# Mutations in a minibinder against a tetracyclin repressor-like C-terminal domain

The surface covered by the binder was a largely helical face of a tetracyclin repressor-like C-terminal domain-containing protein from Bacteroidota, with aromatic and aliphatic side chains at its centre and charged ones around its rim. All structures and effects on binding described here came from computational prediction, not from measurement.

Target sequence: MAAAPKKTSKKVEDIRTMIVEKYQENLLLEGKNPASVFAFCKDLEISEADFYAHFNDFGQVAAAFWMELFHKNISALEGSAEWEDFRTREKLLSFYFSFFEQLKSNRSYVLLVLDSKMFNLKKGSSDLSELKAAFKKWLNQILIEGRSREEIAGRSKFNDIYDDLFWYQFLFLMDFWRKDKSLGFESTDEAIEKSVNFSFDLIEKNAIDSAFDFGKFIFQNR

Starting binder sequence: DAEERFERNMEDFERLIRIFRRNRDEDRVDDETYRELRELLRDFDDDDDDFDEILERLRRSDNVRDVLREILVKFFKQFFKLWLELRRERDRER

The predicted pose of the binder on its target:
């Protein structure tokens, strides 16, 4: 066994993982949040201090699933030898394909937590707010790279309309995947390709032609 | 209803794409195109005061393509919003 302080750091990470996994199991089995942090900690045989060292509430525990998934996928993509050769469009396509492949492994939990109310844009969703911020930050980085290579139109580093566009695209794809009944989620794969091609045709200097293909696809799948 | 709003949004989107294509190489839009854009944006989303500013920029701007692109991006964002609302209403009906 590793000695302290590495042992202390490992124990803290183990407690965080235990909390996330137990919370997911509780939601899958009970369909609702635990009655209280106290009751949850008692069942897990940890202190409330241990819980509050990692999370302020169950909403933050729920958010951790999305953040862990996001960061795992970014690390894998950016660590690959091919990453630096990808154009901006290819980077986003790869992210979506990788992200949704991971969602398949967690389908029961994801379907449970993805309520249509979480896509209510006027009210927002606390479970997805950290994912939204991380995605927008990452996306802005690759769009800046695309502008420097003259792939992406626009002269402003801080054009908020692109960030919101792609966040809404991400929400669209999660909802599409949630309802997808096709074999192997082939319809979701098509939605990823068409929506990304459409959005890049809007923002690239020289292209607009794919917009009708995507519009037609969305109308057919409404 | 949500389906009617979505279908109207699709029709408006097609008109915007045609306007963008006609004006991609122009320095200014003509009065007919400006009026068409004003009509489209008037029906779009009543909570966004940016459209009045965008129309003024279009009228005065030498960079017509960038202003038109902004309009298209805002419209496409609205498209996703309407899709999500349509799917939410269908979930309630089940």
């Amino acid at each position: 066994m590793a000695a302290a302080p590495k042992k202390t750091s490992k124990k803290v990470e183990d407690i965080r993982t235990m909390i996330v996994e137990k919370y997911q199991e509780n939601l899958l089995l009970e369909g609702k949040n635990p009655a209280s942090v106290f009751a949850f900690c008692k069942d897990l045989e940890i202190s409330e201090a241990d819980f509050y060292a990692h999370f302020n509430d169950f909403g933050q525990v729920a958010a951790a699933f999305w953040m862990e998934l996001f960061h795992k996928n970014i690390s894998a993509l950016e660590g690959s030898a091919e990453w630096e050769d990808f154009r901006t469009r290819e980077k986003l396509l790869s992210f979506y394909f990788s992200f949704f492949e991971q969602l398949k492994s967690n389908r029961s939990y994801v379907l449970l937590v993805l309520d249509s109310k979480m896509f209510n844009l006027k009210k927002g969703s606390s479970d997805l707010s950290e994912l939204k911020a991380a995605f927008k930050k990452w996306l802005n980085q690759i769009l800046i790279e695309g502008r420097s290579r003259e792939e992406i139109a626009g002269r402003s580093k801080f054009n908020d309309i692109y960030d919101d566009l792609f966040w809404y695209q991400f929400l669209f794809l999660m909802d599409f995947w949630r309802k997808d009944k096709s074999l192997g989620f082939e319809s979701t794969d098509e939605a990823i390709e068409k929506s990304v091609n459409f959005s890049f045709d809007l923002i690239e200097k020289n292209a607009i032609d794919s917009a009708f293909d995507f519009g037609k696809f969305i109308f057919q799948n409404r | 209803d949500a389906e009617e709003r979505f279908e109207r949004n699709m029709e408006d989107f097609e008109r915007l794409i045609r306007i963008f294509r006609r004006n991609r190489d122009e320095d200014r839009v003509d009065d007919e195109t400006y009026r068409e854009l004003r009509e489209l944006l008037r029906d779009f989303d009543d909570d966004d005061d940016d459209f009045d500013e965008i129309l003024e920029r279009l009228r005065r701007s030498d960079n017509v393509r960038d202003v038109l692109r902004e309009i298209l991006v805002k419209f496409f964002k609205q498209f996703f919003k309407l899709w999500l609302e349509l799917r939410r209403e269908r979930d309630r009906e089940r």

The 94-residue binder met this surface mainly through helices 1 and 4. Residues numbered up to 94 below belong to the binder, and those above 100 to the target. Each mutant was made from, and compared with, the parent, meaning the best design at that point.

## The C-terminal end of helix 4

Arg87→Tyr with Arg90→Glu was predicted to be neutral. Tyr87 gave up the salt bridge to target Asp175 but stayed against Lys179 and hydrogen-bonded to Arg222. Glu90 lost the old arginine's hydrogen bond to the Arg222 backbone, but also removed a close pairing of positive charges. These changes may have offset one another, and the parent was retained.

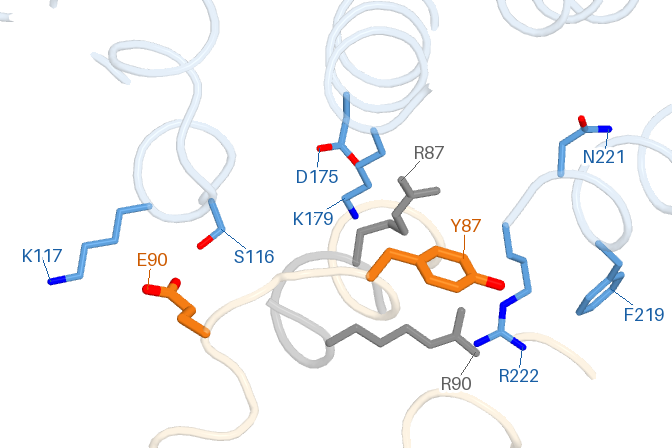
Arg87→Tyr and Arg90→Glu near target Asp175, Lys179 and Arg222, with old side chains in gray, new ones in orange and target residues in blue. These views use one predicted model apiece and draw its polar contacts as dashes; the text counts only contacts that most of the models share.

With Leu86→Arg and Asp91→Asn, the modelled interaction got weaker. Leu86 had rested against target Arg222, which the arginine only grazed. Asp91 had formed salt bridges with Arg178 and Lys179, whereas the uncharged asparagine offered only a hydrogen bond to Lys179. Both mutations made the binder more positive beside basic target residues, a plausible reason for the decline.

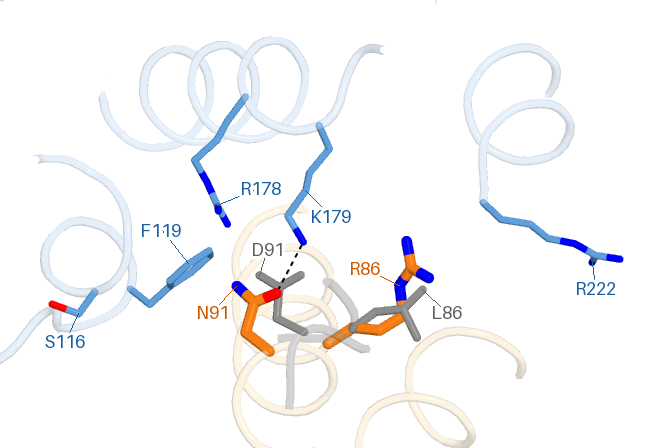
Asp91→Asn and Leu86→Arg with target Arg178, Lys179 and Arg222.

## The middle of helix 4 and the adjoining helix 1

The combination of Ile17→Leu and Val73→Ile was predicted to be tolerated, without benefit, and was not kept. Ile73 met the same target residues as the valine: Ile161, Tyr162 and Leu165. In helix 1, Leu17 retained Ala211 but lost Ile208 and Phe212, apparently at little cost.

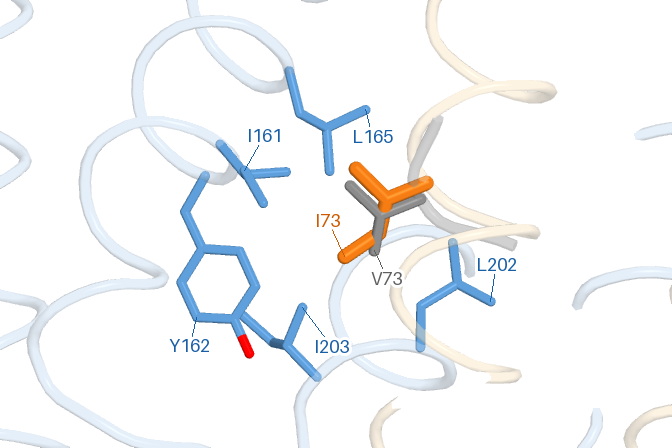
Val73→Ile among target Ile161, Tyr162 and Leu165.

Arg69→Gln together with Phe76→Leu was predicted to be advantageous, and this mutant became the parent. Gln69 preserved the hydrogen bond to the backbone of target Leu202 while losing contact with Ala153. Leu76 sat among Leu165, Phe198, Ser199 and Leu202, but no longer reached Phe214. A smaller hydrophobic side chain may have let the helix seat more comfortably, although neither mutation was examined alone.

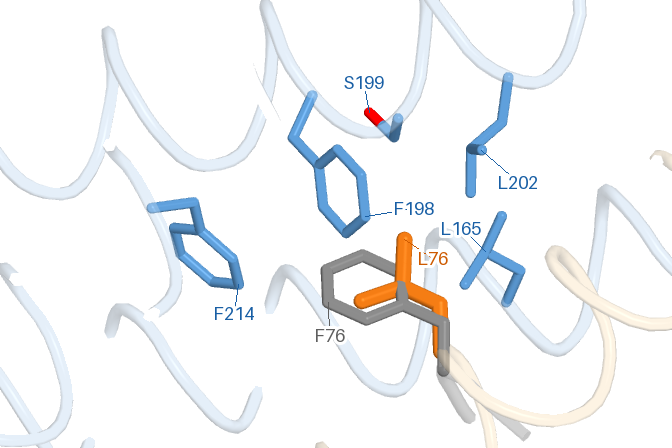
Phe76→Leu with target Leu165, Phe198, Ser199, Leu202 and Phe214.

The modelled interaction was essentially unchanged by Ile17→Leu with Arg28→Lys. In this parent, Ile17 touched only target Ala211, and leucine did the same. Loop position 28 made no lasting contact with either basic side chain. Neither conservative mutation was carried forward.

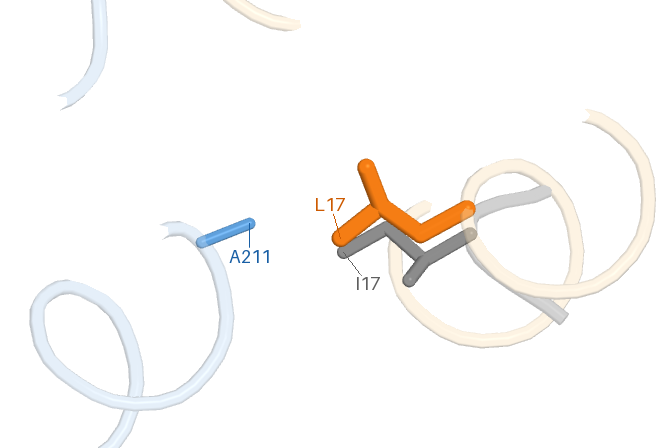
Ile17→Leu beside target Ala211.

Arg65→Leu plus Lys77→Phe was predicted to be deleterious. Position 65 remained at the fringe, near target Lys205. Phe77 lay against Asp164, Leu165 and Tyr168, as the lysine had, but placed an uncharged ring beside the aspartate. Lysine may suit this mixed site because it combines a hydrocarbon stem with a positive tip. The hydrogen bond from binder Gln69 to Leu202 also disappeared.

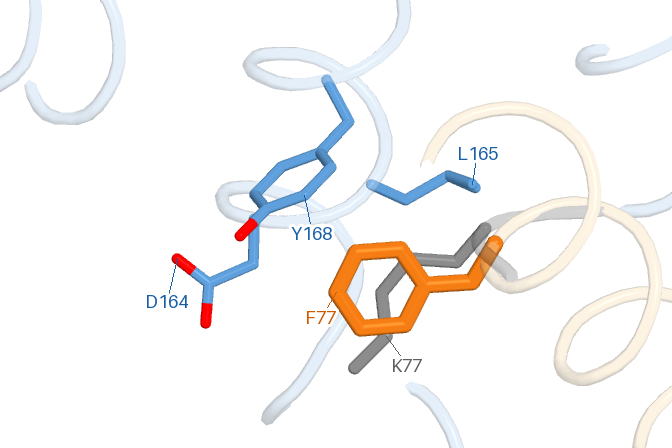
Lys77→Phe with target Asp164, Leu165 and Tyr168.

## The rim of the interface

The modelled interaction got stronger with Glu7→Lys and Arg88→Ala, and both passed into the next parent. Glu7 had paired with target Arg222 in the starting design, but by this stage neither it nor the lysine had a persistent partner. Arg88 had brushed Asn120, and the alanine brushed Ser116. These marginal contacts did not explain the gain.

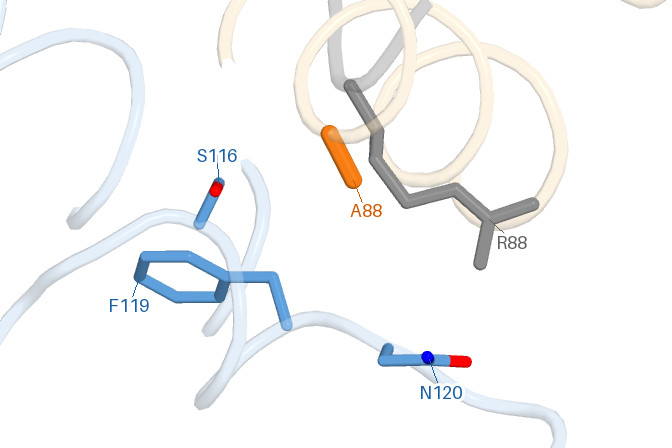
Arg88→Ala near target Ser116, Phe119 and Asn120.

Pairing Arg65→Lys with Asp91→Met was predicted to be damaging. Position 65 merely traded a glancing contact with target Asn206 for one with Lys205. Met91 leaned against Phe119, giving up Ser116 and the salt bridges to Arg178 and Lys179. As with the earlier asparagine, the decline was consistent with a preference for negative charge at position 91, though each replacement came with a second mutation.

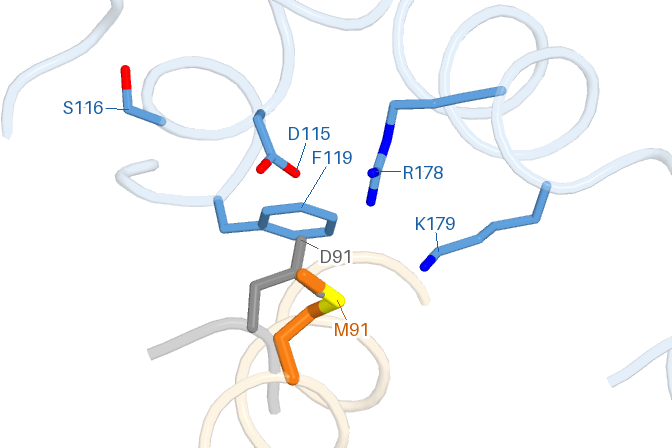
Asp91→Met with target Ser116, Phe119, Arg178 and Lys179.

Arg65→Tyr and Leu72→Tyr made the modelled interaction much weaker. Tyr65 settled against target Arg155, where the arginine had only skimmed Asn206, and Tyr72 kept the leucine's contact with Leu202. A bulky ring with a hydroxyl group may fit poorly at position 72, but the contacts did not account for so large a drop.

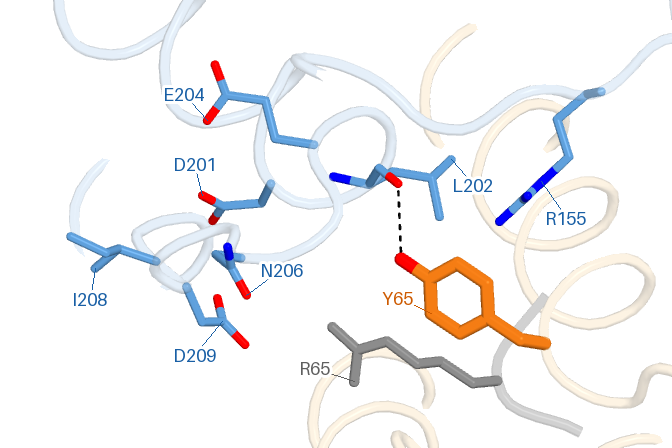
Arg65→Tyr near target Arg155 and Asn206.

Ile17→Leu, this time with Arg90→Gln, was predicted to be beneficial, and the mutant replaced the parent. Leu17 touched target Phe198, as Ile17 did in that parent. Arg90 no longer had a stable contact, and Gln90 lightly touched Arg222. Binder Arg87 also gained a backbone hydrogen bond to Lys179, while binder Arg57 came close to the like-charged Lys157. Since Leu17 had appeared in two neutral mutants, removing a positive charge near Arg222 was the likelier cause, but this remained an inference.

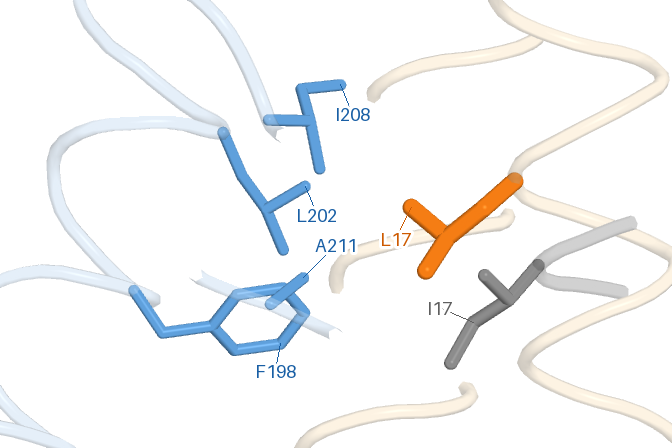
Ile17→Leu with target Phe198, Leu202, Ile208 and Ala211.

## The aromatic patch and outlying positions

Glu70→Met with Phe80→Glu was predicted to be severely damaging. Glu70 had lain against target Ile161, and Phe80 had been surrounded by Leu165, Tyr168, Gln169, Phe172 and Phe214. The mutant could not be placed reliably on the target, so its contacts were unknown. Forcing a carboxylate into this mostly hydrophobic pocket was the probable cause.

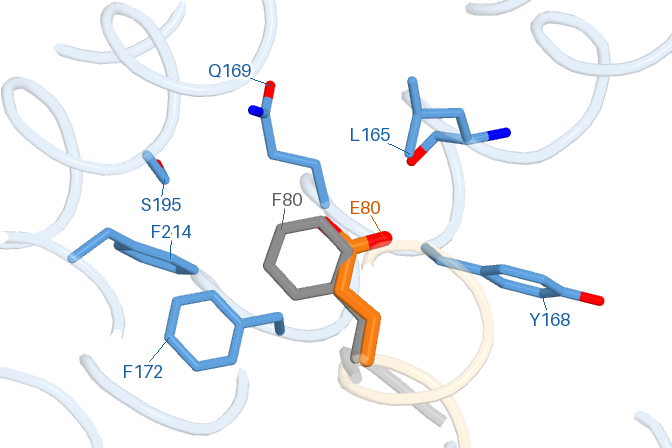
Phe80→Glu with target Leu165, Tyr168, Gln169, Phe172 and Phe214.

For Glu26→Lys with Ile54→Met, the modelled interaction got weaker. Neither position, in a loop and in helix 3 respectively, held a regular target contact before or after. Helix 1 nevertheless lost the salt bridge from Glu3 to target Arg222, as well as the contacts of Lys7 and Met10 with Phe219, suggesting an indirect effect.

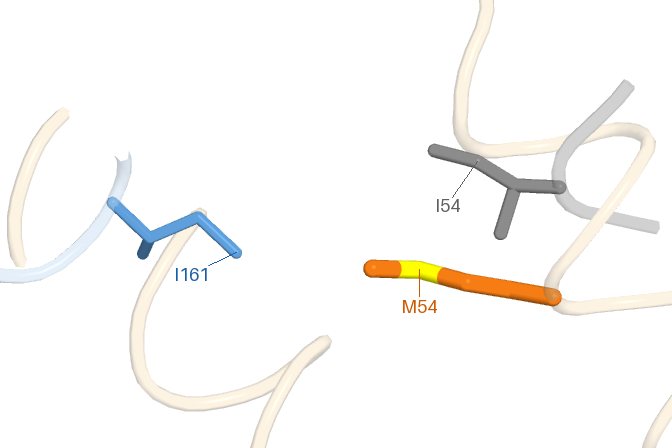
Ile54→Met with target Ile161.

Ile54→Met combined with Glu85→Asp was predicted to be deleterious. Asp85 formed a salt bridge with target Lys122, where the glutamate had had no steady partner. Met54 again stayed off the target, and helix 1 again lost the contacts of Glu3 with Arg222 and Lys7 with Phe219. The shared methionine may have disturbed packing within the binder, although it was never tested alone.

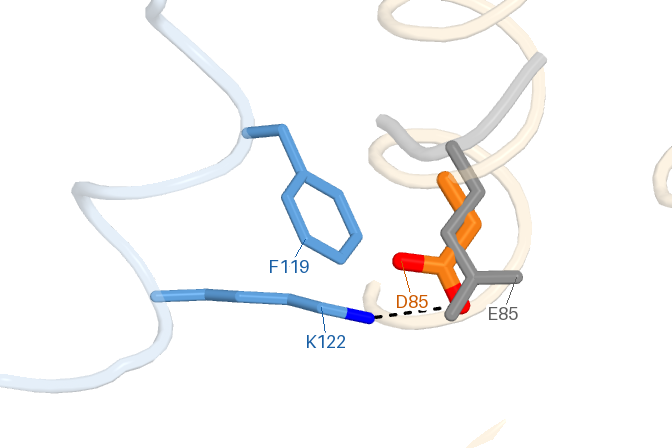
Glu85→Asp near target Phe119 and Lys122.

Phe20→Arg with Val73→Ile was predicted to be neutral and left the parent in place. Phe20 had no sustained target contact in this parent, whereas Arg20 hydrogen-bonded to the Leu202 backbone. Ile73 again kept the valine's neighbours. Binder Gln69 gained a hydrogen bond to Tyr162 and Lys77 a salt bridge to Asp164, but Leu72 and Leu76 both lost Leu202, perhaps cancelling the polar gains.

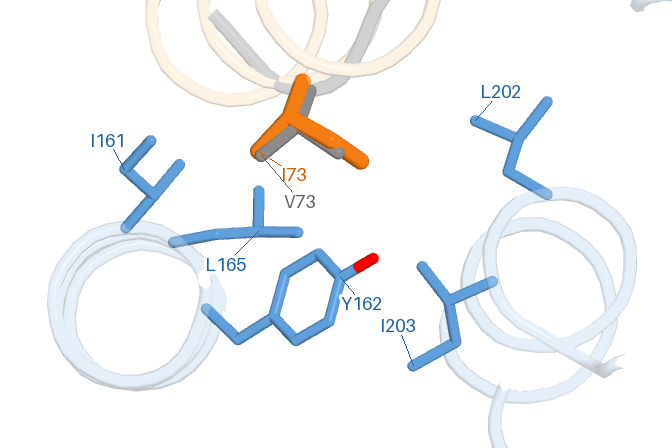
Val73→Ile with target Ile161, Tyr162, Leu165 and Leu202.

A large weakening of the modelled interaction followed Glu14→Phe and Leu17→Phe. Glu14 had touched target Phe212, and the new ring added Ala211 and Gly215. Phe17 exchanged Phe198 for Leu202 and Ala211. The broader contact thus brought no advantage, possibly because two rings on adjacent turns crowded helix 1 against the target.

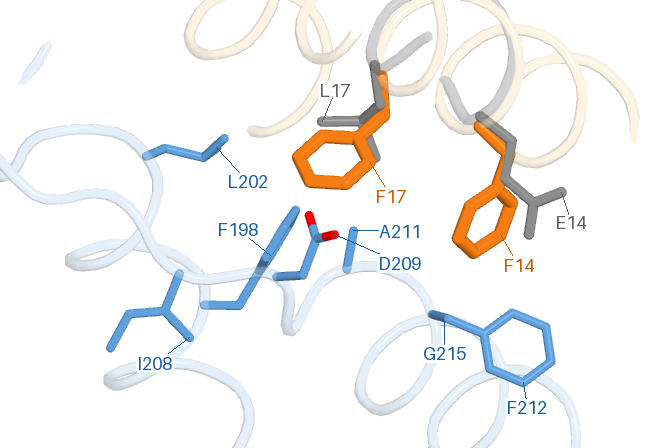
Leu17→Phe and Glu14→Phe with target Phe198, Leu202, Ala211, Phe212 and Gly215.

Phe80→His with Lys81→Glu was predicted to be strongly deleterious. The smaller, more polar histidine kept target Tyr168, Gln169 and Phe172 but lost Leu165 and Phe214. Glu81 touched Leu121 in place of the lysine's partner, Tyr168. Like the glutamate before it, histidine probably failed to satisfy the hydrophobic pocket at position 80, though Glu81 may have contributed.

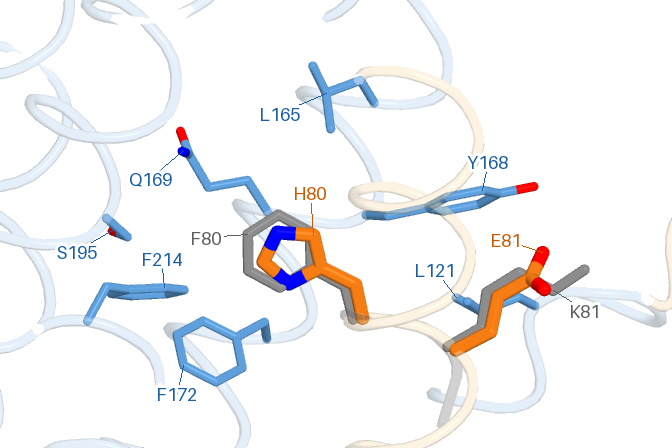
Phe80→His and Lys81→Glu with target Leu121, Leu165, Tyr168, Phe172 and Phe214.

## The interface as a whole

The best design overall carried Glu7→Lys, Ile17→Leu, Arg69→Gln, Phe76→Leu, Arg88→Ala and Arg90→Gln. Its modelled interaction was far stronger than that of the starting binder, and its interface was predicted with confidence.

Final binder sequence: DAEERFKRNMEDFERLLRIFRRNRDEDRVDDETYRELRELLRDFDDDDDDFDEILERLRRSDNVRDVLQEILVKFLKQFFKLWLELRAEQDRER

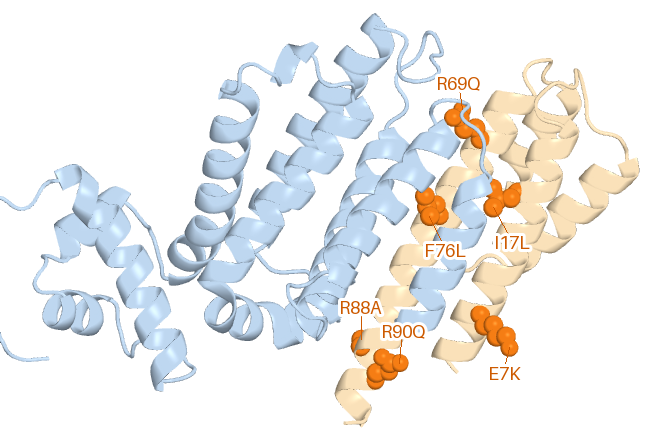
The whole final complex, with the target in pale blue, the binder in pale orange and side chains that differ from the start as orange spheres.

The predictions favored a hydrophobic stripe along helix 4: leucine at 72 and 76 against target Leu202 and its neighbours, valine or isoleucine at 73, and phenylalanine at 80 in the pocket lined by Tyr168, Phe172 and Phe214. Phe79 and Trp83 extended this stripe but were never varied. Helix 1 added Phe6, Met10, Phe13 and an aliphatic residue at 17, facing target Phe198 and Phe219.

At the rim, the favored designs had glutamine at 69 bonding to the Leu202 backbone, lysine at 77 near Asp164, aspartate at 91 facing Arg178 and Lys179, and uncharged residues at 88 and 90. With the caveat that all mutations came in pairs, the predictions argued against polar or charged residues at 80, loss of the acid at 91, added rings at 14 and 17 or at 65 and 72, and methionine at 54.